Editing a minibinder against the Metallo-beta-lactamase domain-containing protein from Porphyromonas

The target is the Metallo-beta-lactamase domain-containing protein from Porphyromonas; the sequence may be one domain of it.

Target sequence: MDSTYIHRPSFAAHRLIIGETSFSYPLLWLDTTSGCWELSSFSHESEAVVFLSGSLLLCPADLSPHLPADTQSVTLSEMQSRLHLLQTVPVHLYHFPTVSSLAHLLR
Starting binder sequence: SPELEEVRRKAKEPDFKEYVREELKKIRERYPSAAAELYARQAEEALDNNDTGIARLILQILIVRYPQAQ

Predicted starting complex, target first:
């Protein structure tokens, strides 16, 4: 019985950026069992979702976050493929409220 | 890091895929380890999928973890 379920923290934003590609209105969460980030489309807020205005950047933990000047928009399934390519790479999730902001570490 | 900035600059050039393959070859030869091999294979898979941004990120991880001392 999981009626006391503690929702895994979910993050929504205007964009998710990985590399030089972006996906609009992501819903992103970390599966703590597998350690993999999961991605879907965000449609509306709920009790388990924190909407953060601006961009989310998923960046390898070894590297400093860098918000690219331009990105190419990709589909949900294309961005999910990029998550798969990174599944064994330790990553951090950052939030950039604006393009000139310092990165805010989320995870 | 000037090395990581150079990789970002190279990522905008038309010969970036060849550059990545050469850098991966150097790292594999100098640091023959299971971990370096796994990352190098992931970078090559990214290149095969035309995910040059992912390939760049993985190459930068390898440069940080396996410095070339040059």
């Amino acid at each position: 019985m999981d009626s006391t379920y503690i929702h895994r923290p979910s993050f929504a934003a205007h964009r998710l950026i990985i590399g030089e590609t972006s996906f609009s209105y992501p819903l992103l969460w970390l599966d703590t069992t597998s350690g993999c980030w999961e991605l879907s489309s965000f449609s509306h807020e709920s009790e388990a979702v924190v909407f953060l205005s601006g961009s989310l950047l998923l960046c390898p933990a070894d590297l400093s976050p860098h918000l690219p000047a331009d990105t190419q928009s990709v589909t949900l399934s294309e961005m999910q493929s990029r998550l798969h390519l990174l599944q064994t790479v330790p990553v951090h999730l950052y939030h950039f409220p604006t393009v000139s902001s310092l990165a805010h570490l989320l995870r | 890091s000037p090395e990581l900035e150079e990789v970002r600059r190279k990522a905008k050039e038309p010969d970036f895929k060849e550059y990545v393959r050469e850098e991966l070859k150097k790292i594999r030869e100098r640091y023959p380890s299971a971990a370096a091999e796994l990352y190098a294979r992931q970078a090559e898979e990214a290149l095969d999928n035309n995910d040059t941004g992912i390939a760049r990120l993985i190459l930068q991880i390898l440069i940080v973890r396996y410095p070339q001392a040059q």

Nothing here was measured in a laboratory: the structures and the effects on binding are all computed predictions.

Q: Is binding to the target enhanced by the Q42A variant?

A: No, it is predicted to be greatly diminished, so the parent sequence stays as it was. Gln42 sits on the binder's third helix, where its side chain hydrogen-bonds to the target's Thr88. Alanine is short and nonpolar and cannot make that bond. The model no longer settles on a reliable way of docking, which suggests that the polar link matters.

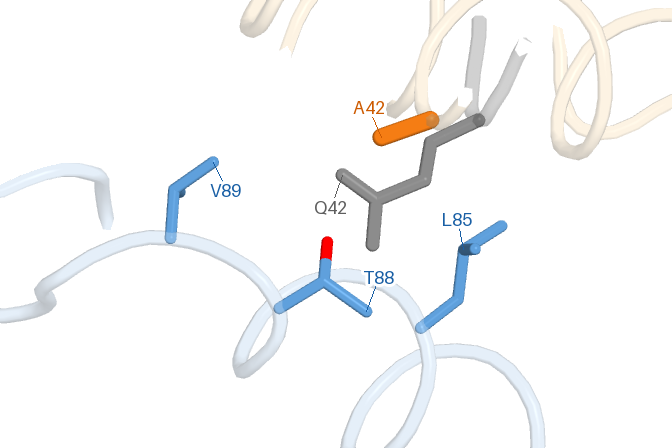
Close-up of Q42A, with the old side chain in gray, the new one in orange and the target's Leu85, Thr88 and Val89 in blue. Each close-up shows one of several predicted models, with close polar atoms joined by dashes; the discussion ignores those that don't recur across predictions.

Q: Does Q60F make this binder a better binder?

A: No, a much worse one by prediction, and the edit is dropped. Gln60, on the fourth helix, rests against the target's Leu63. Phenylalanine swaps a flexible polar side chain for a bulky aromatic one, and the predicted docking becomes unreliable. A likely reason is that the large ring is poorly accommodated here, even with a greasy neighbor like Leu63 close by.

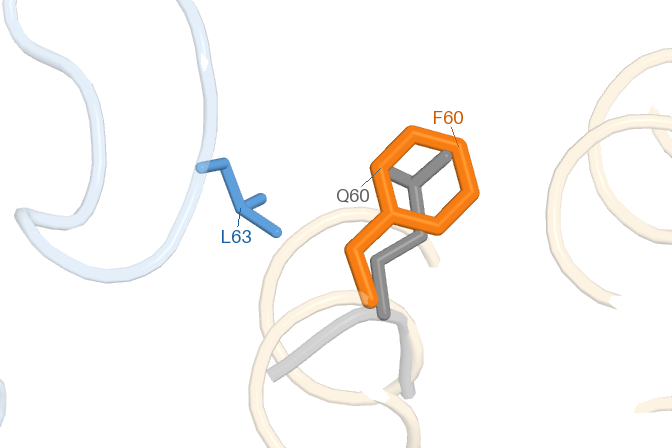
Close-up of Q60F, with the variant laid onto the earlier design's pose and the target's Leu63 drawn.

Q: Real talk, is A69S bad news for binding?

A: Yes, predicted binding suffers badly, and the parent sequence is kept. Ala69 lies in the loose tail at the binder's C-terminal end. Neither the original alanine nor the new serine makes a steady contact with the target. The edit adds only a small polar hydroxyl, and the contacts offer no explanation for so large a drop.

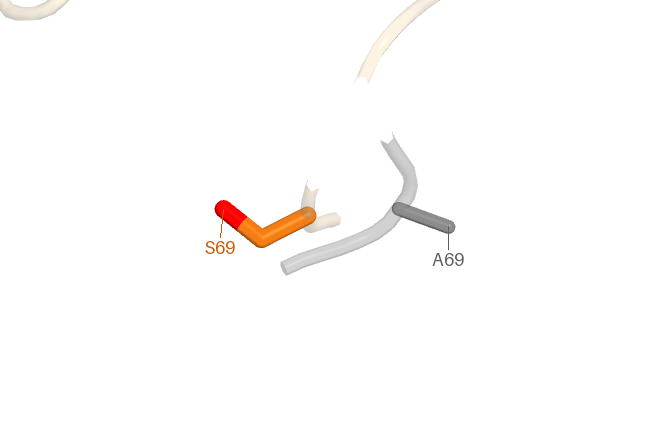
Close-up of A69S, with no target residue close enough to be drawn.

Q: Please excuse the basic question, but what does V20A do to affinity for the target?

A: It reduces it greatly, according to the prediction, so this edit is not carried forward. Val20 is on the second helix and has no steady contact with the target. With alanine there, the model finds no dependable docked arrangement. Alanine is smaller and less greasy, so the loss may come from weaker packing within the binder itself, though the contacts cannot confirm that.

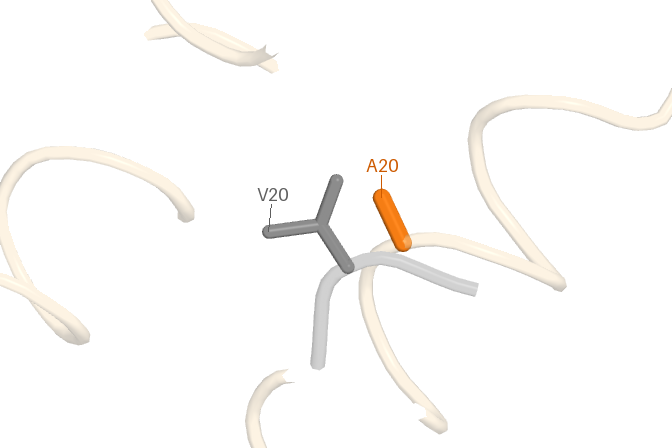
Close-up of V20A, with no target residue close enough to be drawn.

Q: What is the expected affinity change for the R56F variant?

A: A decrease, and the parent sequence is unchanged. Arg56, on the fourth helix, forms a salt bridge with the target's Glu20. Phenylalanine carries no charge and leans on the target's Gly19 instead. The binder also shifts: its Ser1 and Leu4 pick up contacts around Asp62 and Leu63, while Tyr39, Gln42 and Glu45 lose theirs with Val89, Thr88 and Leu85. Losing the positive charge opposite Glu20 is a plausible cause.

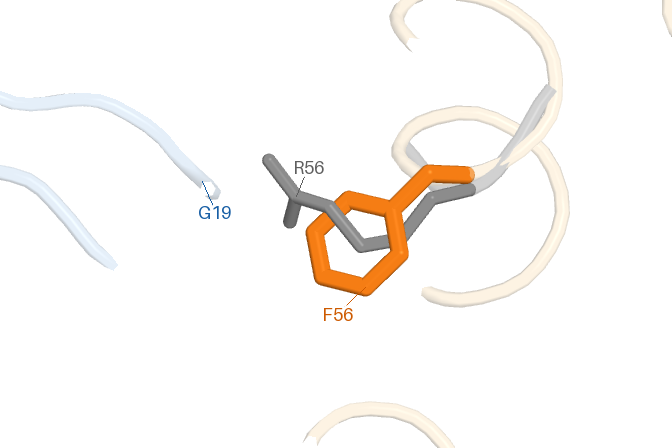
Close-up of R56F, with the old binder laid onto the new pose and the target's Gly19 drawn.

Q: Could you kindly advise me whether R65H weakens or strengthens the grip of this binder on the target?

A: It weakens it, by a large predicted margin, and the edit is set aside. Arg65, near the end of the fourth helix, lies against the target's Asp62 and forms a salt bridge with it. Histidine is shorter and usually carries little positive charge at neutral pH. The docking prediction loses its certainty, perhaps because histidine is a poor stand-in for arginine beside an acidic residue.

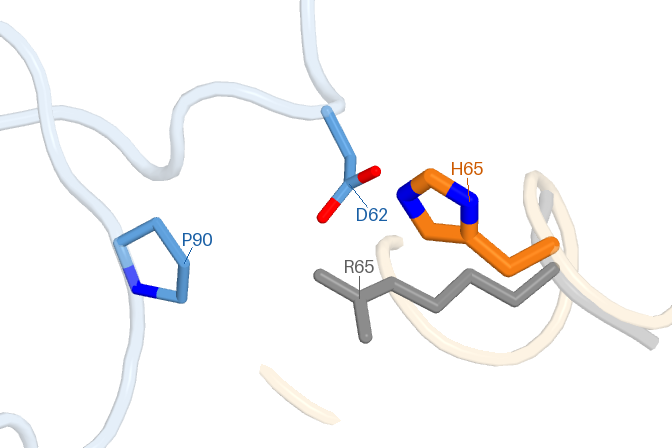
Close-up of R65H, with the variant laid onto the earlier design's pose and the target's Asp62 and Pro90 drawn.

Q: Is binding to the target enhanced by the L38A variant?

A: No, it is predicted to be much diminished, and the parent sequence stands. Leu38 is on the third helix, and in this parent it has no steady contact with the target. Alanine removes most of its greasy bulk, and the model can no longer place the binder with confidence. The missing bulk may matter, but no lost contact explains the result directly.

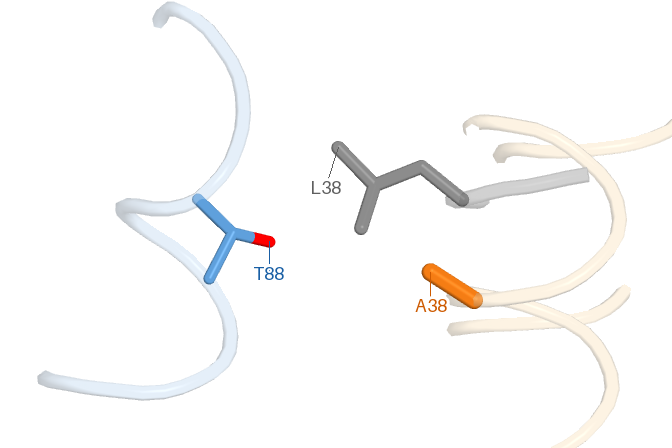
Close-up of L38A, with the target's Thr88 drawn.

Q: Does I58L make this binder a better binder?

A: No, it's predicted to be no different, so the parent sequence remains in place. Ile58, on the fourth helix, makes no steady contact with the target. Leucine only grazes the target's Leu86 and Val89. The two side chains are equally greasy and the same size, which fits the flat result.

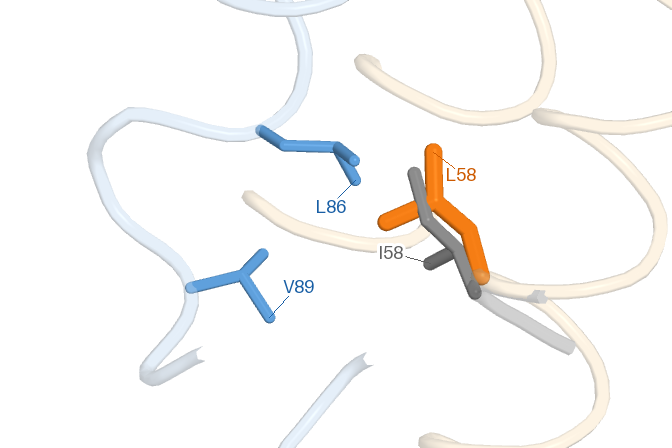
Close-up of I58L, with the target's Leu86 and Val89 drawn.

Q: Real talk, is Y39F bad news for binding?

A: Yes, binding is predicted to suffer heavily, and the tyrosine is retained. Tyr39, on the third helix, rests against the target's Val89. Phenylalanine keeps the aromatic ring and keeps that contact, losing only the hydroxyl. The polar group may therefore be useful, but no hydrogen bond from it is seen, so the contacts leave the size of the drop unexplained.

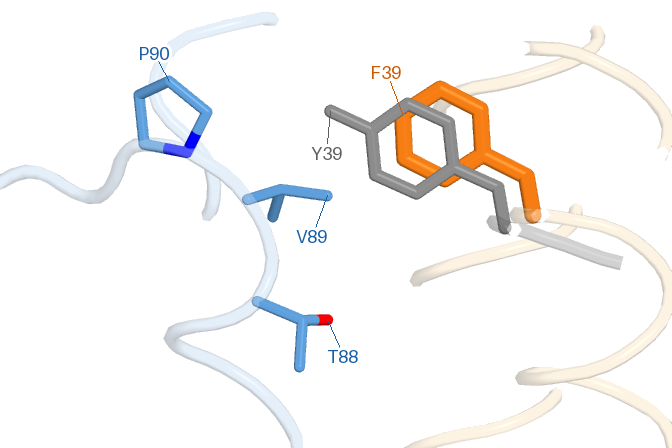
Close-up of Y39F, with the target's Thr88, Val89 and Pro90 drawn.

Q: Please excuse the basic question, but what does R56A do to affinity for the target?

A: It reduces it, and the predicted loss is large; the parent sequence keeps its arginine. This is the same fourth-helix position as in R56F. Alanine gives up the salt bridge with the target's Glu20 and makes no steady contact in its place. Both uncharged replacements are predicted to hurt, consistent with a need for positive charge opposite Glu20.

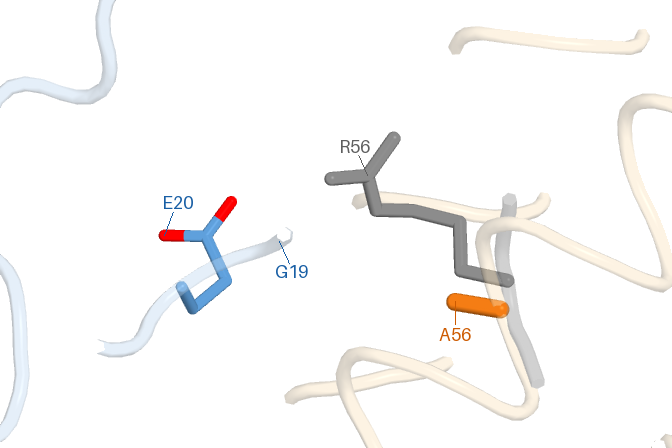
Close-up of R56A, with the target's Gly19 and Glu20 drawn.

Q: What is the expected affinity change for the D51A variant?

A: An increase, and D51A is carried forward into the new parent sequence. Asp51 sits in the loop before the fourth helix, where it touches the target's Arg82 and Leu85 and forms a salt bridge with Arg82. Alanine gives up the charge pair and keeps only light contact with both residues. Meanwhile the binder's Gln42 now also packs against the target's Thr88. That gain may help, but the contacts don't clearly explain why losing a salt bridge should pay off.

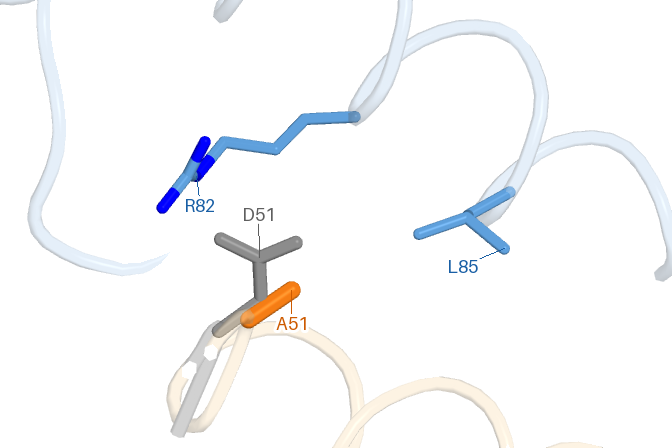
Close-up of D51A, with the target's Arg82 and Leu85 drawn.

Q: Could you kindly advise me whether I54L weakens or strengthens the grip of this binder on the target?

A: It weakens it, and by a lot in the prediction, so the parent sequence keeps D51A alone. Ile54, on the fourth helix, nestles against the target's Arg82, Leu85 and Leu86. Leucine is just as greasy and equal in size, but its branching differs, and the docked arrangement becomes uncertain. The shape of the side chain seems to matter here, not just its greasiness.

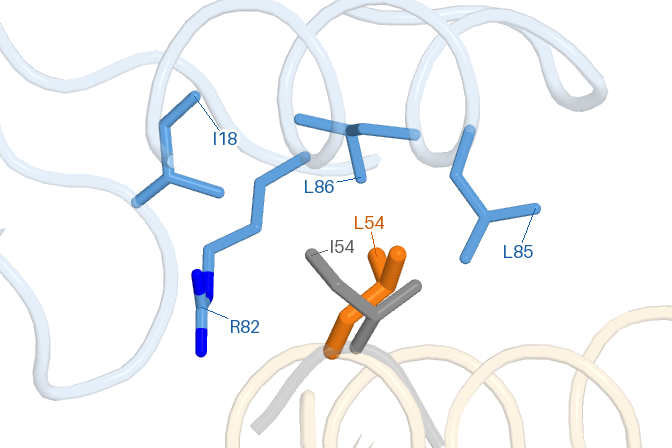
Close-up of I54L, with the target's Ile18, Arg82, Leu85 and Leu86 drawn.

Q: Is binding to the target enhanced by the N50S variant?

A: No, it is predicted to be essentially unaltered, and the edit is not adopted. Asn50, in the loop next to position 51, only brushes the target's Arg82. With serine there, the binder's backbone at this position hydrogen-bonds to Arg82. Both side chains are small and polar, so a modest effect is reasonable, and the extra bond brings no clear predicted gain.

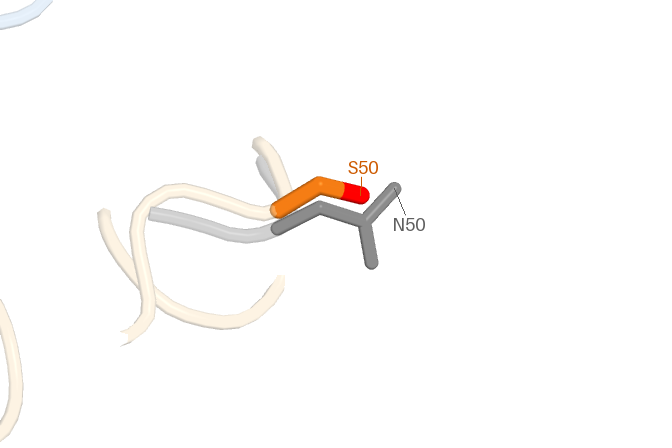
Close-up of N50S, with no target residue close enough to be drawn.

Q: Does I54Y make this binder a better binder?

A: No, a far worse one by prediction, and Ile54 stays. The isoleucine packs against the target's Arg82, Leu85 and Leu86. Tyrosine is much larger and brings a polar hydroxyl, and the model loses its reliable docking. Alongside I54L, this suggests a site that is particular about both size and shape.

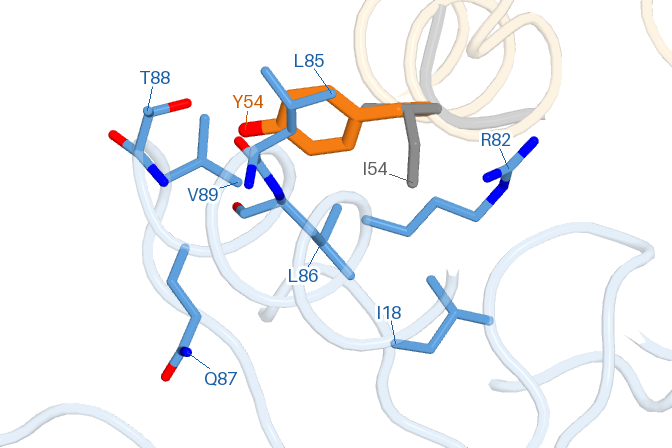
Close-up of I54Y, with the variant laid onto the earlier design's pose and target residues including Arg82, Leu85, Leu86 and Thr88 drawn.

Q: Real talk, is Y39Q bad news for binding?

A: Yes, predicted binding suffers, and the parent sequence is untouched. Tyr39 packs against the target's Val89, while glutamine makes only slight contact with it. The binder's Asn50 gains a backbone hydrogen bond to the target's Arg82, yet the prediction is still worse overall. Glutamine is polar but has no aromatic ring, so the lost ring contact is a reasonable suspect.

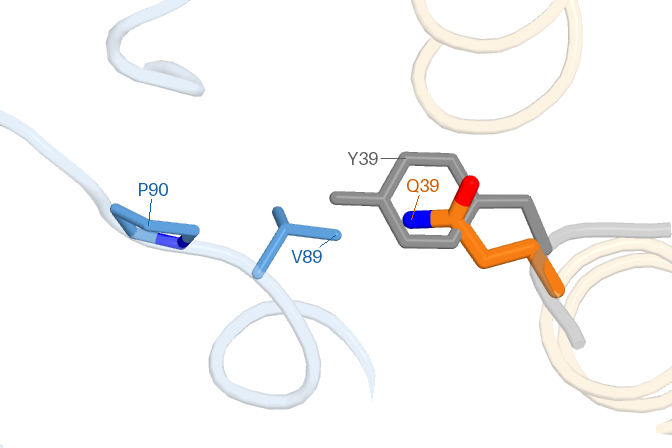
Close-up of Y39Q, with the target's Val89 and Pro90 drawn.

Q: Please excuse the basic question, but what does I61V do to affinity for the target?

A: It raises it, according to the prediction, and I61V joins D51A in the parent sequence. Ile61, on the fourth helix, packs against the target's Pro60, Asp62, Leu63 and Val89. Valine is slightly smaller, still greasy, and keeps all four contacts. Elsewhere, the binder's Leu38 and Tyr39 now pack against the target's Thr88, and Gln42 hydrogen-bonds to the backbone of Leu85. The trimmer side chain may let the neighboring helix sit better.

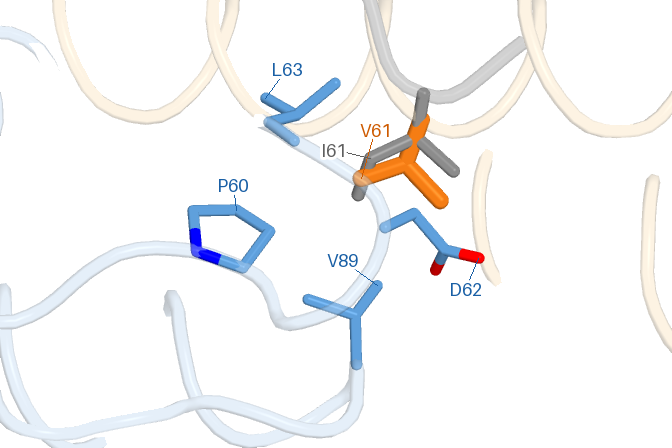
Close-up of I61V, with the target's Pro60, Asp62, Leu63 and Val89 drawn.

Q: What is the expected affinity change for the A34P variant?

A: None to speak of, so the parent sequence carries on without it. Ala34 is on the third helix and has no steady contact with the target, and neither does the proline. Proline often disrupts helices, but no such penalty shows in this prediction. With no interface contact to alter, a neutral result is unsurprising.

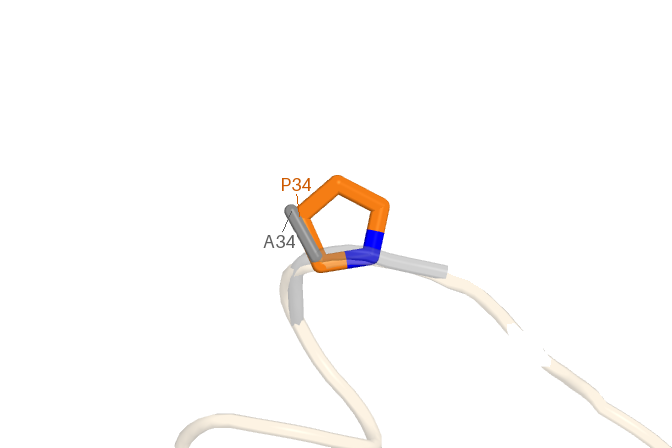
Close-up of A34P, with no target residue close enough to be drawn.

Q: Could you kindly advise me whether L38R weakens or strengthens the grip of this binder on the target?

A: Neither; the grip is predicted to be essentially unchanged, and the leucine stays. In the current parent, Leu38 packs against the target's Thr88. Arginine touches it only lightly, and the binder's Gln42 loses its hydrogen bond to Thr88. Arginine is long, unlike the alanine of L38A, so side-chain length may be part of what this position needs, though the two edits were tried in different parents.

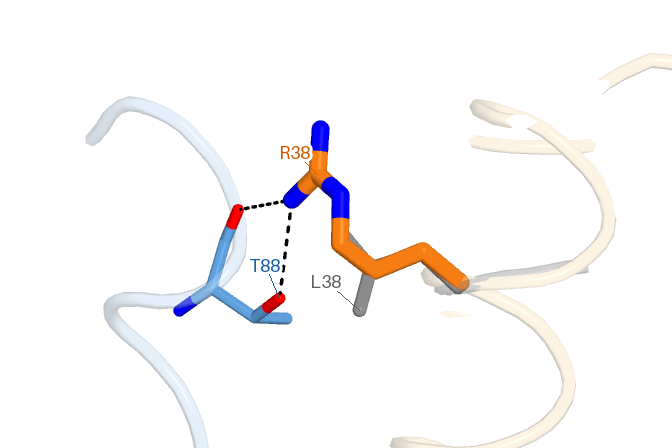
Close-up of L38R, with the target's Thr88 drawn.

Q: Is binding to the target enhanced by the R65I variant?

A: No, it is predicted to be diminished, and Arg65 is kept. The arginine packs against the target's Asp62 and pairs with its charge. Isoleucine is greasy and uncharged; it contacts the target's Ile18, Gly19 and Leu86 instead, in a different docked arrangement. As with R65H, giving up the full positive charge beside Asp62 is the likely problem.

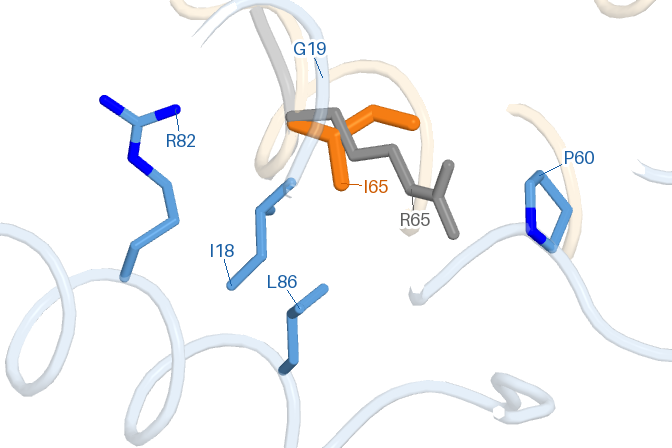
Close-up of R65I, with the old binder laid onto the new pose and the target's Ile18, Gly19, Pro60, Arg82 and Leu86 drawn.

The best design overall is the starting sequence with D51A/I61V. It is predicted to bind far better than the start, with a confidently modelled interface.

Best binder sequence: SPELEEVRRKAKEPDFKEYVREELKKIRERYPSAAAELYARQAEEALDNNATGIARLILQVLIVRYPQAQ

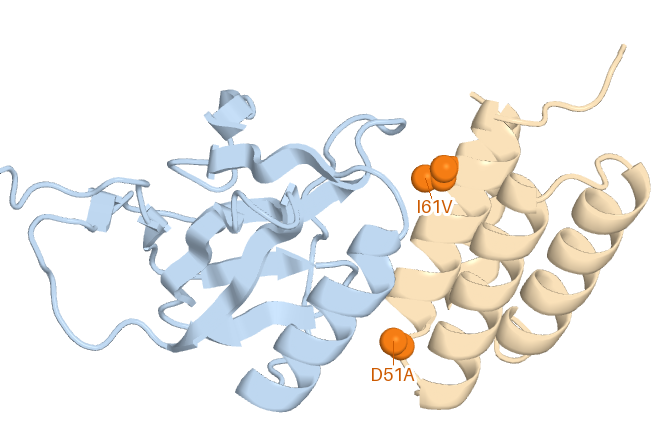
The whole complex of the best design, with the target in pale blue, the binder in pale orange and the side chains that differ from the start shown as orange spheres.

What does this target want from a binder? The predictions favor two helices, the third and fourth, that combine greasy contacts with well-placed polar and charged ones. On the fourth helix, keep arginine at 56 and 65, facing the target's Glu20 and Asp62; every replacement tried at either position is predicted to hurt. Keep isoleucine at 54, against Arg82, Leu85 and Leu86, since neither leucine nor tyrosine is tolerated. At 61, a compact greasy side chain suits the patch around Pro60, Asp62, Leu63 and Val89, with valine favored over isoleucine. At 60, glutamine is preferred to a bulky aromatic ring.

On the third helix, keep glutamine at 42 for its hydrogen bonds near Thr88 and Leu85, and tyrosine at 39, where both the ring and the hydroxyl appear to count. Position 38 is less clear: alanine is predicted to be harmful in one parent and arginine neutral in another. In the loop, alanine at 51 is favored over aspartate, even though aspartate can pair with Arg82, so an extra salt bridge is not always worth having. Finally, be cautious away from the interface too: V20A and A69S are both predicted to be costly, for reasons the contacts do not show.